Q: The target is the antibiotic biosynthesis monooxygenase from Fervidibacillus.

Target sequence: MKKVYITTGTSSYLQRIEKKFPDIPLLFLQNVEHALLFHETYGKSIFKLPRIYEIIEEAGFLPSKGFATFYYLPVLEEERPAFEHAIKKLGKTFKGSTGFIAYRILRPVKGDLYAVFSCWDKESSFKIWKKHQYLSAIWTSKNVEISKSMNYPNPTYYKGYQIGHDEEK

Starting minibinder: MKKRFSPEEREELIKDLIEFYREAVKELSPEEREELREIVILFIKGLLTGDYKKYFQEAFDLIPNASAKVIRLFFALEDKFNER

The predicted pose of the binder on its target:
Amino acid sequence: MKKVYITTGTSSYLQRIEKKFPDIPLLFLQNVEHALLFHETYGKSIFKLPRIYEIIEEAGFLPSKGFATFYYLPVLEEERPAFEHAIKKLGKTFKGSTGFIAYRILRPVKGDLYAVFSCWDKESSFKIWKKHQYLSAIWTSKNVEISKSMNYPNPTYYKGYQIGHDEEK
Amino acid sequence: MKKRFSPEEREELIKDLIEFYREAVKELSPEEREELREIVILFIKGLLTGDYKKYFQEAFDLIPNASAKVIRLFFALEDKFNER
């Protein structure tokens, strides 16, 4: 099964990894908080302590420039079959969107945090897709009741990244 | 840097975090309790030191391997911090 290996770090640390493995196609993602390398492969990781995902749905080729997001979805173990069935419907929403490039639905190898990874020509294209609220329409996890006095919503959480290194440098 | 909290605001947020943890552990397994405890400690360290970037990022780095209940509680906490 094709996997994604992710490692986070400083830009300088990650660039040293890229230089050490120049023939491996690594996606460099950065934002104001940190940077990461995204390694999609059928093989083994080159990272010491990668975050590991299995790709259960995909379309498109990963770009060298643009804007990428991870939507993080905590899925209870008993919800996994229903979630994986429902989340497949997200593909049509991506393919119908202006500026869409690629997506990956990522199943965690450890823990319960799924990710919806998507790539766009620019952030504004993603923002238009986000406004339609397709993700919440397709999947709503059951609330985990903590107590009657602590009623927390089912949040969706995402992080956005610029794809590629700064060209001004 | 994100927000700066007054000493009074920090004290109130720490009280809220402790109460949040006390209520959450009632519905969590022992493993889930330890996961949440680590996260809450990091949030408290961020409030006490003012180094929010470091400690909140460390808390976020624990999430990919955590149980779904703990992850949802983390996201709820982060939402509340961003609202004030």
């Amino acid at each position: 099964m094709k996997k994604v290996y992710i490692t986070t770090g400083t830009s300088s640390y990650l660039q040293r990894i890229e230089k050490k493995f120049p023939d491996i196609p690594l996606l460099f993602l950065q934002n104001v908080e940190h940077a990461l390398l995204f390694h999609e492969t059928y093989g083994k990781s080159i990272f010491k302590l990668p975050r590991i995902y299995e790709i259960i749905e995909e379309a498109g080729f990963l770009p060298s420039k643009g804007f990428a997001t991870f939507y993080y979805l905590p899925v209870l173990e008993e919800e996994r079959p229903a979630f994986e069935h429902a989340i497949k419907k997200l593909g049509k929403t991506f393919k119908g969107s202006t500026g869409f490039i690629a997506y990956r639905i990522l199943r965690p190898v450890k823990g319960d945090l799924y990710a919806v990874f998507s790539c766009w020509d620019k952030e504004s294209s993603f923002k238009i897709w986000k406004k339609h609220q397709y993700l919440s329409a397709i999947w709503t996890s059951k609330n985990v009741e903590i107590s009657k006095s602590m009623n927390y919503p089912n949040p969706t959480y995402y992080k956005g990244y610029q794809i590629g290194h700064d060209e001004e440098k | 840097m994100k927000k700066r909290f007054s000493p009074e605001e920090r004290e109130e947020l720490i009280k809220d975090l402790i109460e949040f943890y006390r209520e959450a552990v009632k519905e969590l397994s022992p493993e889930e309790r330890e996961e949440l405890r680590e996260i809450v400690i990091l949030f408290i360290k961020g409030l006490l030191t003012g180094d929010y970037k470091k400690y909140f990022q460390e808390a976020f780095d624990l999430i990919p391997n955590a149980s779904a209940k703990v992850i949802r509680l983390f996201f709820a906490l982060e939402d509340k911090f961003n609202e004030r």

A: All structures and binding outcomes here are computed predictions, not laboratory measurements.

Q: With the start as the reference, what does E23D/E27D do in the binder's first helix?

A: It is predicted to be harmless. Both side chains shorten and keep their negative charge. Neither design has a reliable placement on the target, so there are no contacts to compare, and the reference stays.

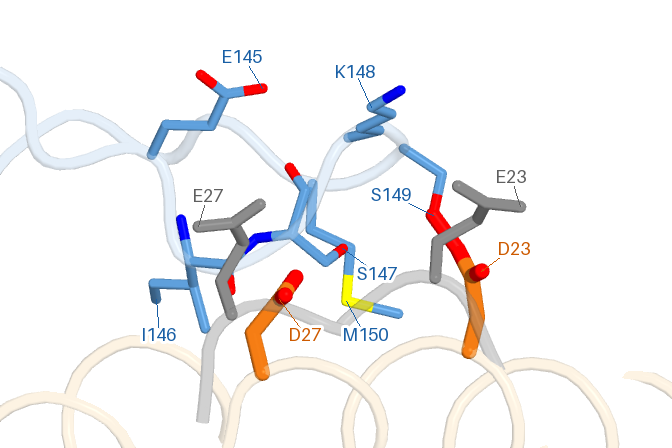
E23D/E27D near the target's I146, S149 and M150, with old side chains gray, new ones orange and target residues blue. These views use one predicted model apiece and draw its polar contacts as dashes; the discussion ignores those that don't recur across predictions.

Q: What about R72I/D79E, in helix 4?

A: Computed binding holds level. This candidate does take up a defined position, with I72 against the target's P74, N143 and I146, and E79 against its P153 and P155. Those contacts bring no predicted advantage, so neither change is kept.

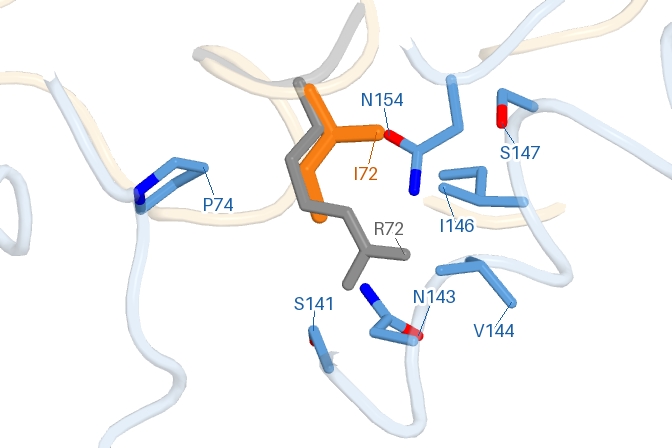
R72I beside the target's P74, N143 and I146.

Q: And R72H/A76E?

A: Predicted affinity decreases. Helix 4 trades a long positive side chain for a ring and gains an acid, but with no dependable pose, contacts cannot explain the drop.

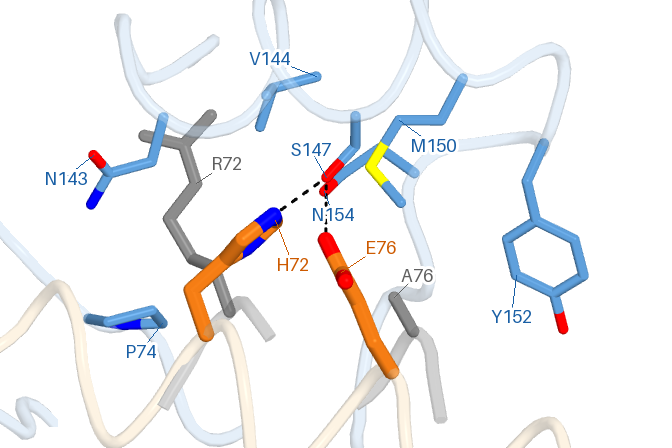
R72H/A76E near the target's P74, N143 and Y152.

Q: How does A68G/L73I fare?

A: It underperforms in silico, and its placement remains uncertain. Glycine and branched isoleucine both suit helices less well than the residues they replace, which might unsettle helix 4.

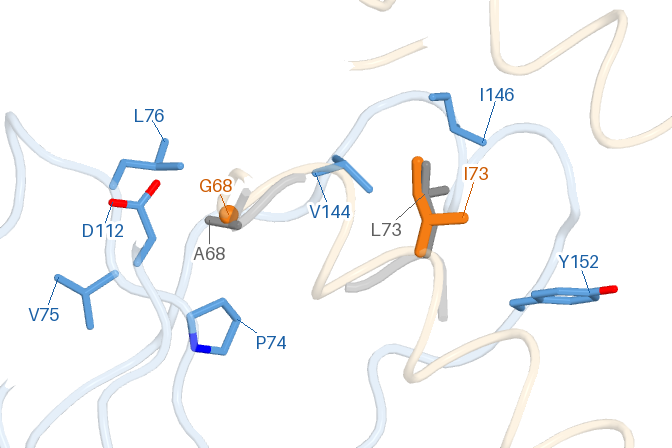
A68G/L73I near the target's V75, L76 and I146.

Q: What happens with Q57N/F60H/S67E/F75P?

A: The combination is predicted to be harmful. It removes phenylalanines from helices 3 and 4 and puts a proline inside the latter. Either could cost something, but the changes come together and no trustworthy pose emerges.

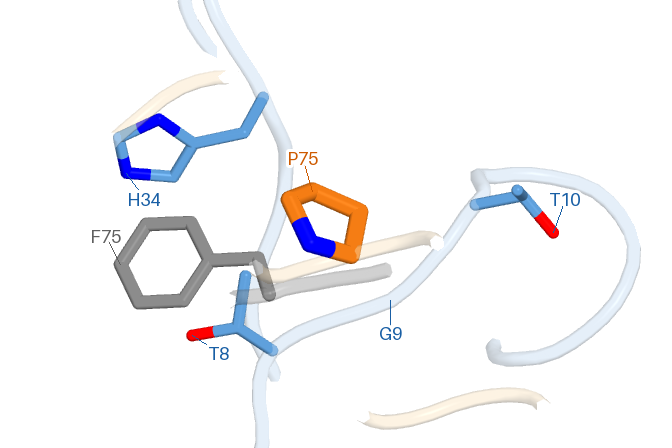
F75P, with the old binder laid onto the new pose, near the target's T8, T10 and H34.

Q: What does P64A do, in helix 3?

A: Computed binding goes up sharply. The binder now settles on the target, with A64 resting against the target's R51. Proline restricts the backbone and cannot donate a helical hydrogen bond, so alanine may let this stretch adopt a shape that fits. This becomes the reference.

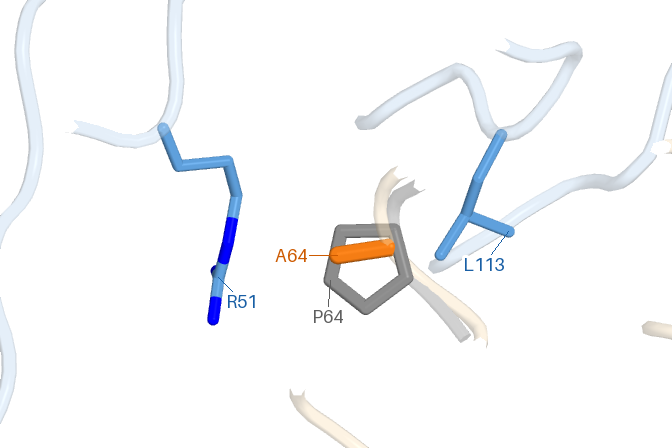
P64A beside the target's R51 and L113.

Q: Building on that, how about I63A/I71V?

A: Predicted affinity increases. Position 63, in helix 3, only grazes the target's L113 before and after. Position 71, in helix 4, keeps the target's P74 and L113 but lets go of D112. Elsewhere, the binder's E23 and A24 reach the target's M150, and the binder's F60 meets L113. Smaller side chains may allow closer seating, though neither change is isolated. Both carry forward.

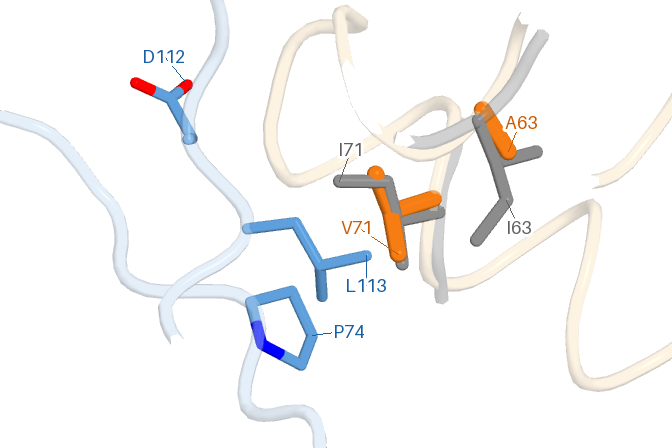
I63A/I71V beside the target's P74, D112 and L113.

Q: And F74V/F75M, in helix 4?

A: It underperforms badly in silico. The binder's V74 loses the phenylalanine's faint contact with the target's Y157, while M75 retains the target's P74 and Y157 and adds Y72. A salt bridge from the binder's D61 to the target's R51 disappears. Since F74 hardly meets the target, it may be supporting the binder's own fold, but the pair cannot be separated.

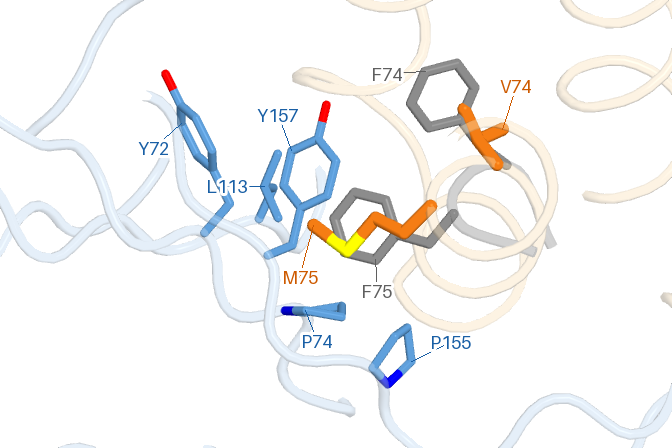
F74V/F75M beside the target's Y72, P74 and Y157.

Q: What comes of D61S/V71S/L73M/E78F?

A: Computed binding goes down steeply, and the pose becomes unreliable. In the reference, D61 pairs with the target's R51, V71 touches its P74 and L113, L73 touches its I146, and E78 hydrogen-bonds to its Y157. Serine cannot form that salt bridge, nor phenylalanine that hydrogen bond, but no single change can be blamed.

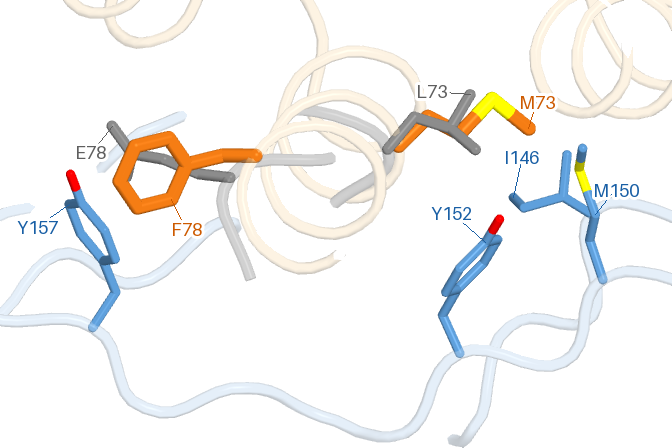
L73M and E78F, with the variant laid onto the earlier design's pose, near the target's I146, M150 and Y157.

Q: What about F60L alone?

A: It is predicted to be very harmful. From helix 3, F60 lies against the target's Y72, L113 and Y157, whereas leucine only brushes Y72, Y157 and K159. New contacts from the binder's K53 and R72 to the target's E33 and V144, respectively, do not compensate. This tyrosine-lined patch seems to need the reach and flat face of a ring.

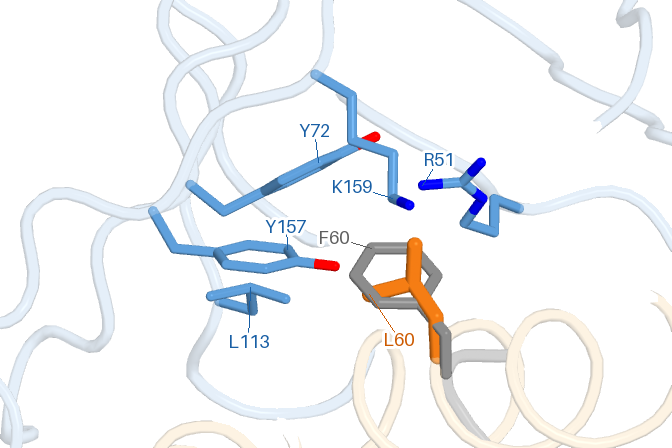
F60L among the target's Y72, L113, Y157 and K159.

Q: How does E23D/A63K do?

A: Predicted affinity decreases greatly, and the binder has no clear placement. In the reference, E23 lies against the target's M150 and A63 sits at the edge of its L113. Aspartate may fall short, or a long charged lysine may crowd a nonpolar spot. E23D appeared harmless earlier, but that design had no settled interface to lose.

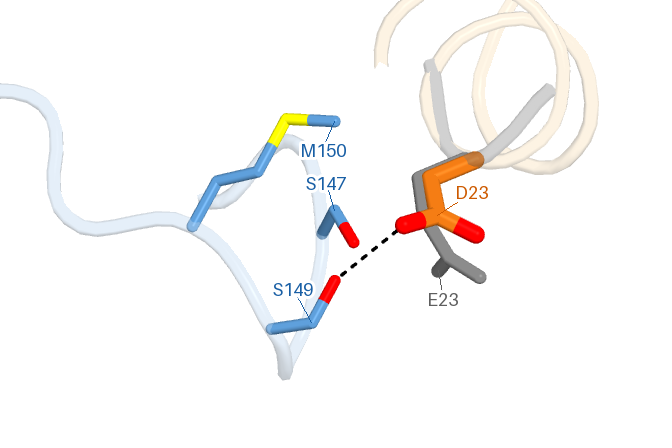
E23D near the target's S147, S149 and M150.

Q: And V71A/N82R, both in helix 4?

A: This candidate outperforms the reference in silico and replaces it. A71 keeps the target's P74 but releases L113, and R82 just reaches the target's Y157, where asparagine had no lasting contact. The binder's A68 gains the target's V75 and a backbone hydrogen bond to N143, while the binder's K69 gains the target's L76. Links from the binder's E23 and R72 to the target's M150 and S141, respectively, are lost. A smaller residue at 71 may let the helix nestle closer, though R82 could contribute too.

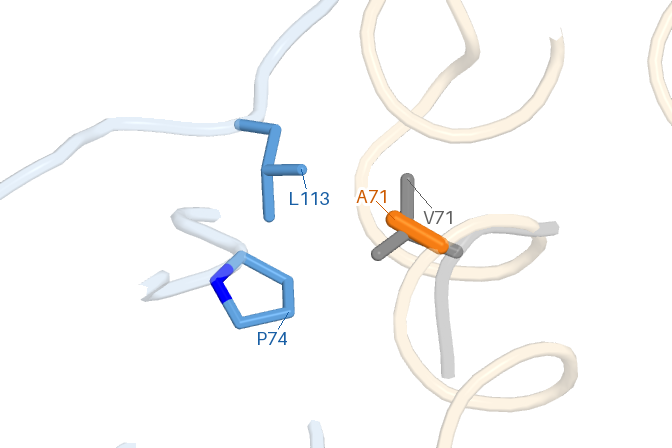
V71A beside the target's P74 and L113.

Q: What does R37K/K53N do?

A: Computed binding is about the same. Position 37, in helix 2, stays clear of the target. In helix 3, K53's hydrogen bond to the backbone of the target's V32 gives way to N53 touching E33, and the binder's F74 meets the target's Y157. The exchange appears even, and the reference stays.

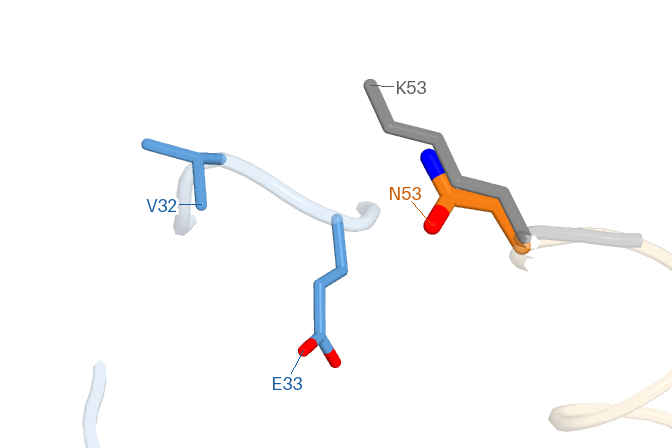
K53N beside the target's V32 and E33.

Q: What about N65H?

A: It is predicted to be harmless. At the end of helix 3, either polar side chain leans on the target's K110, so the ring seems to add little. The reference is unchanged.

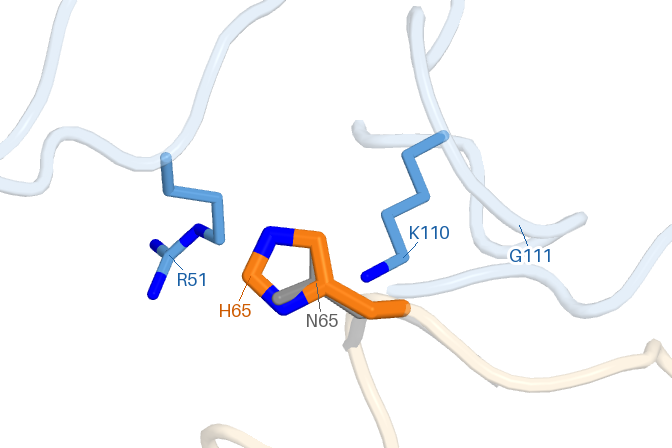
N65H near the target's R51, K110 and G111.

Q: How does L73F/R82E fare?

A: Computed binding goes down. F73 leaves the target's I146 for M150 and Y152, and E82 loses touch with its Y157. The binder's Q57 gains the target's T8, but its A24, E27 and A68 lose their links to the target's M150, I146 and N143, respectively. The bulkier ring may shift the binder, or the charge reversal may be responsible.

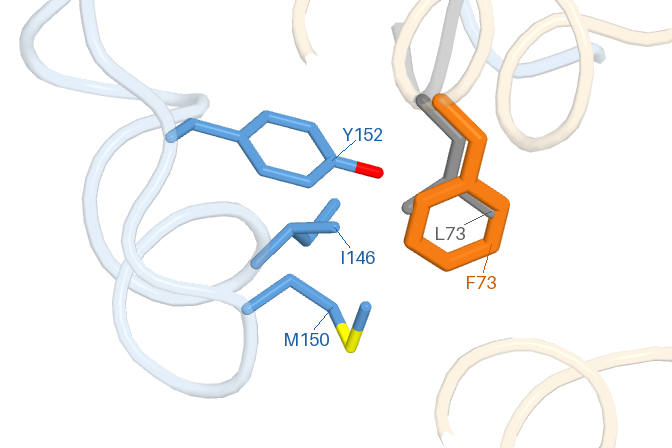
L73F beside the target's I146, M150 and Y152.

Q: And Q57H/E78Y?

A: Predicted affinity decreases. H57, in helix 3, hydrogen-bonds to the target's T8, which glutamine only skimmed. Y78 touches the target's Y157 as glutamate did, and the binder's R72 regains its hydrogen bond to the target's S141. These contacts do not explain the decline, although both candidates with a ring at 78 fare worse.

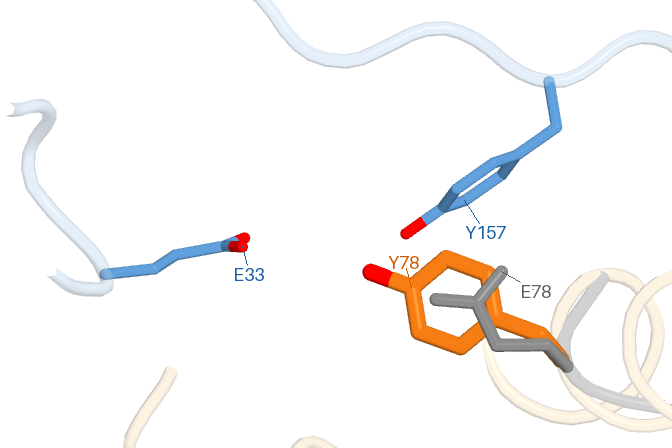
E78Y beside the target's E33 and Y157.

Q: What happens with E27Y/N65H/F75M/E78D?

A: The set is predicted to be helpful and becomes the reference. Y27, in helix 1, gives up a hydrogen bond to the target's S149 but spreads across I146, S149 and M150, a largely nonpolar surface suited to a ring. H65 stays on the target's K110. M75 keeps the target's P74 and Y157 while releasing Y72 and L113, and D78 adds a hydrogen bond to that Y157. The binder's A71 regains the target's L113 as F60 loses it, and the binder's K69 leaves the target's L76.

Y27 and D78 are plausible contributors, but neither is isolated, and N65H alone was neutral. Methionine at 75 is tolerated here, which points toward F74V in the earlier loss, although the background differs.

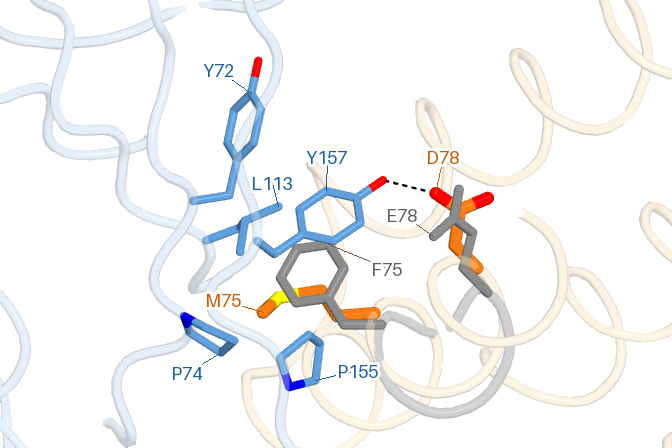
F75M and E78D beside the target's Y72, P74, L113 and Y157.

Q: Which design is best overall?

A: That one, with a confidently modelled interface and far better predicted binding than the start. It carries E27Y/I63A/P64A/N65H/I71A/F75M/E78D/N82R.

Final sequence: MKKRFSPEEREELIKDLIEFYREAVKYLSPEEREELREIVILFIKGLLTGDYKKYFQEAFDLAAHASAKVARLFMALDDKFRER

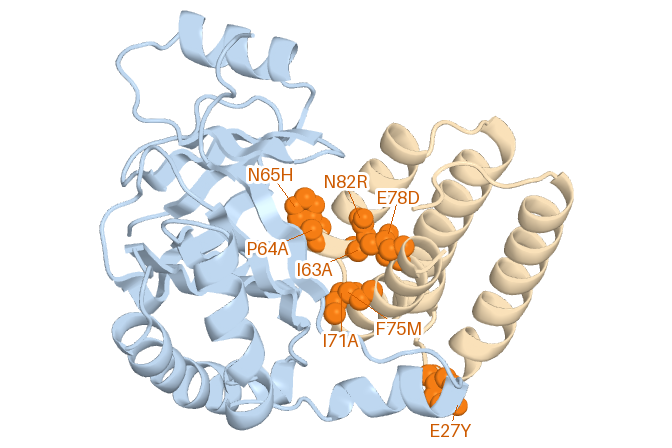
The final complex, with the target pale blue, the binder pale orange and side chains that differ from the start as orange spheres.

Q: What does this target want from a binder?

A: The predictions favor alanine over proline at binder position 64, against the target's R51, and phenylalanine over leucine at 60, by the target's Y72. Single changes support both.

The rest comes from combined changes and modelled contacts. Small nonpolar residues suit binder positions 63, 68 and 71 around the target's P74 and L113, with the binder's backbone at 66 and 68 hydrogen-bonding to the target's D112. The binder's F20, A24, Y27 and L73 supply nonpolar surface for the target's I146, M150 and Y152. The target's Y157 takes a hydrophobic neighbor at 75 and an acidic hydrogen-bond partner at 78. Arginine at 82 forms a salt bridge with the target's E33, though it also sits near the like-charged K159.

The predictions discourage proline at 64 and leucine at 60 most clearly. Less certainly, they disfavor lysine at 63, serine at 61 or 71, valine at 74, an acid at 82, and rings at 73 or 78.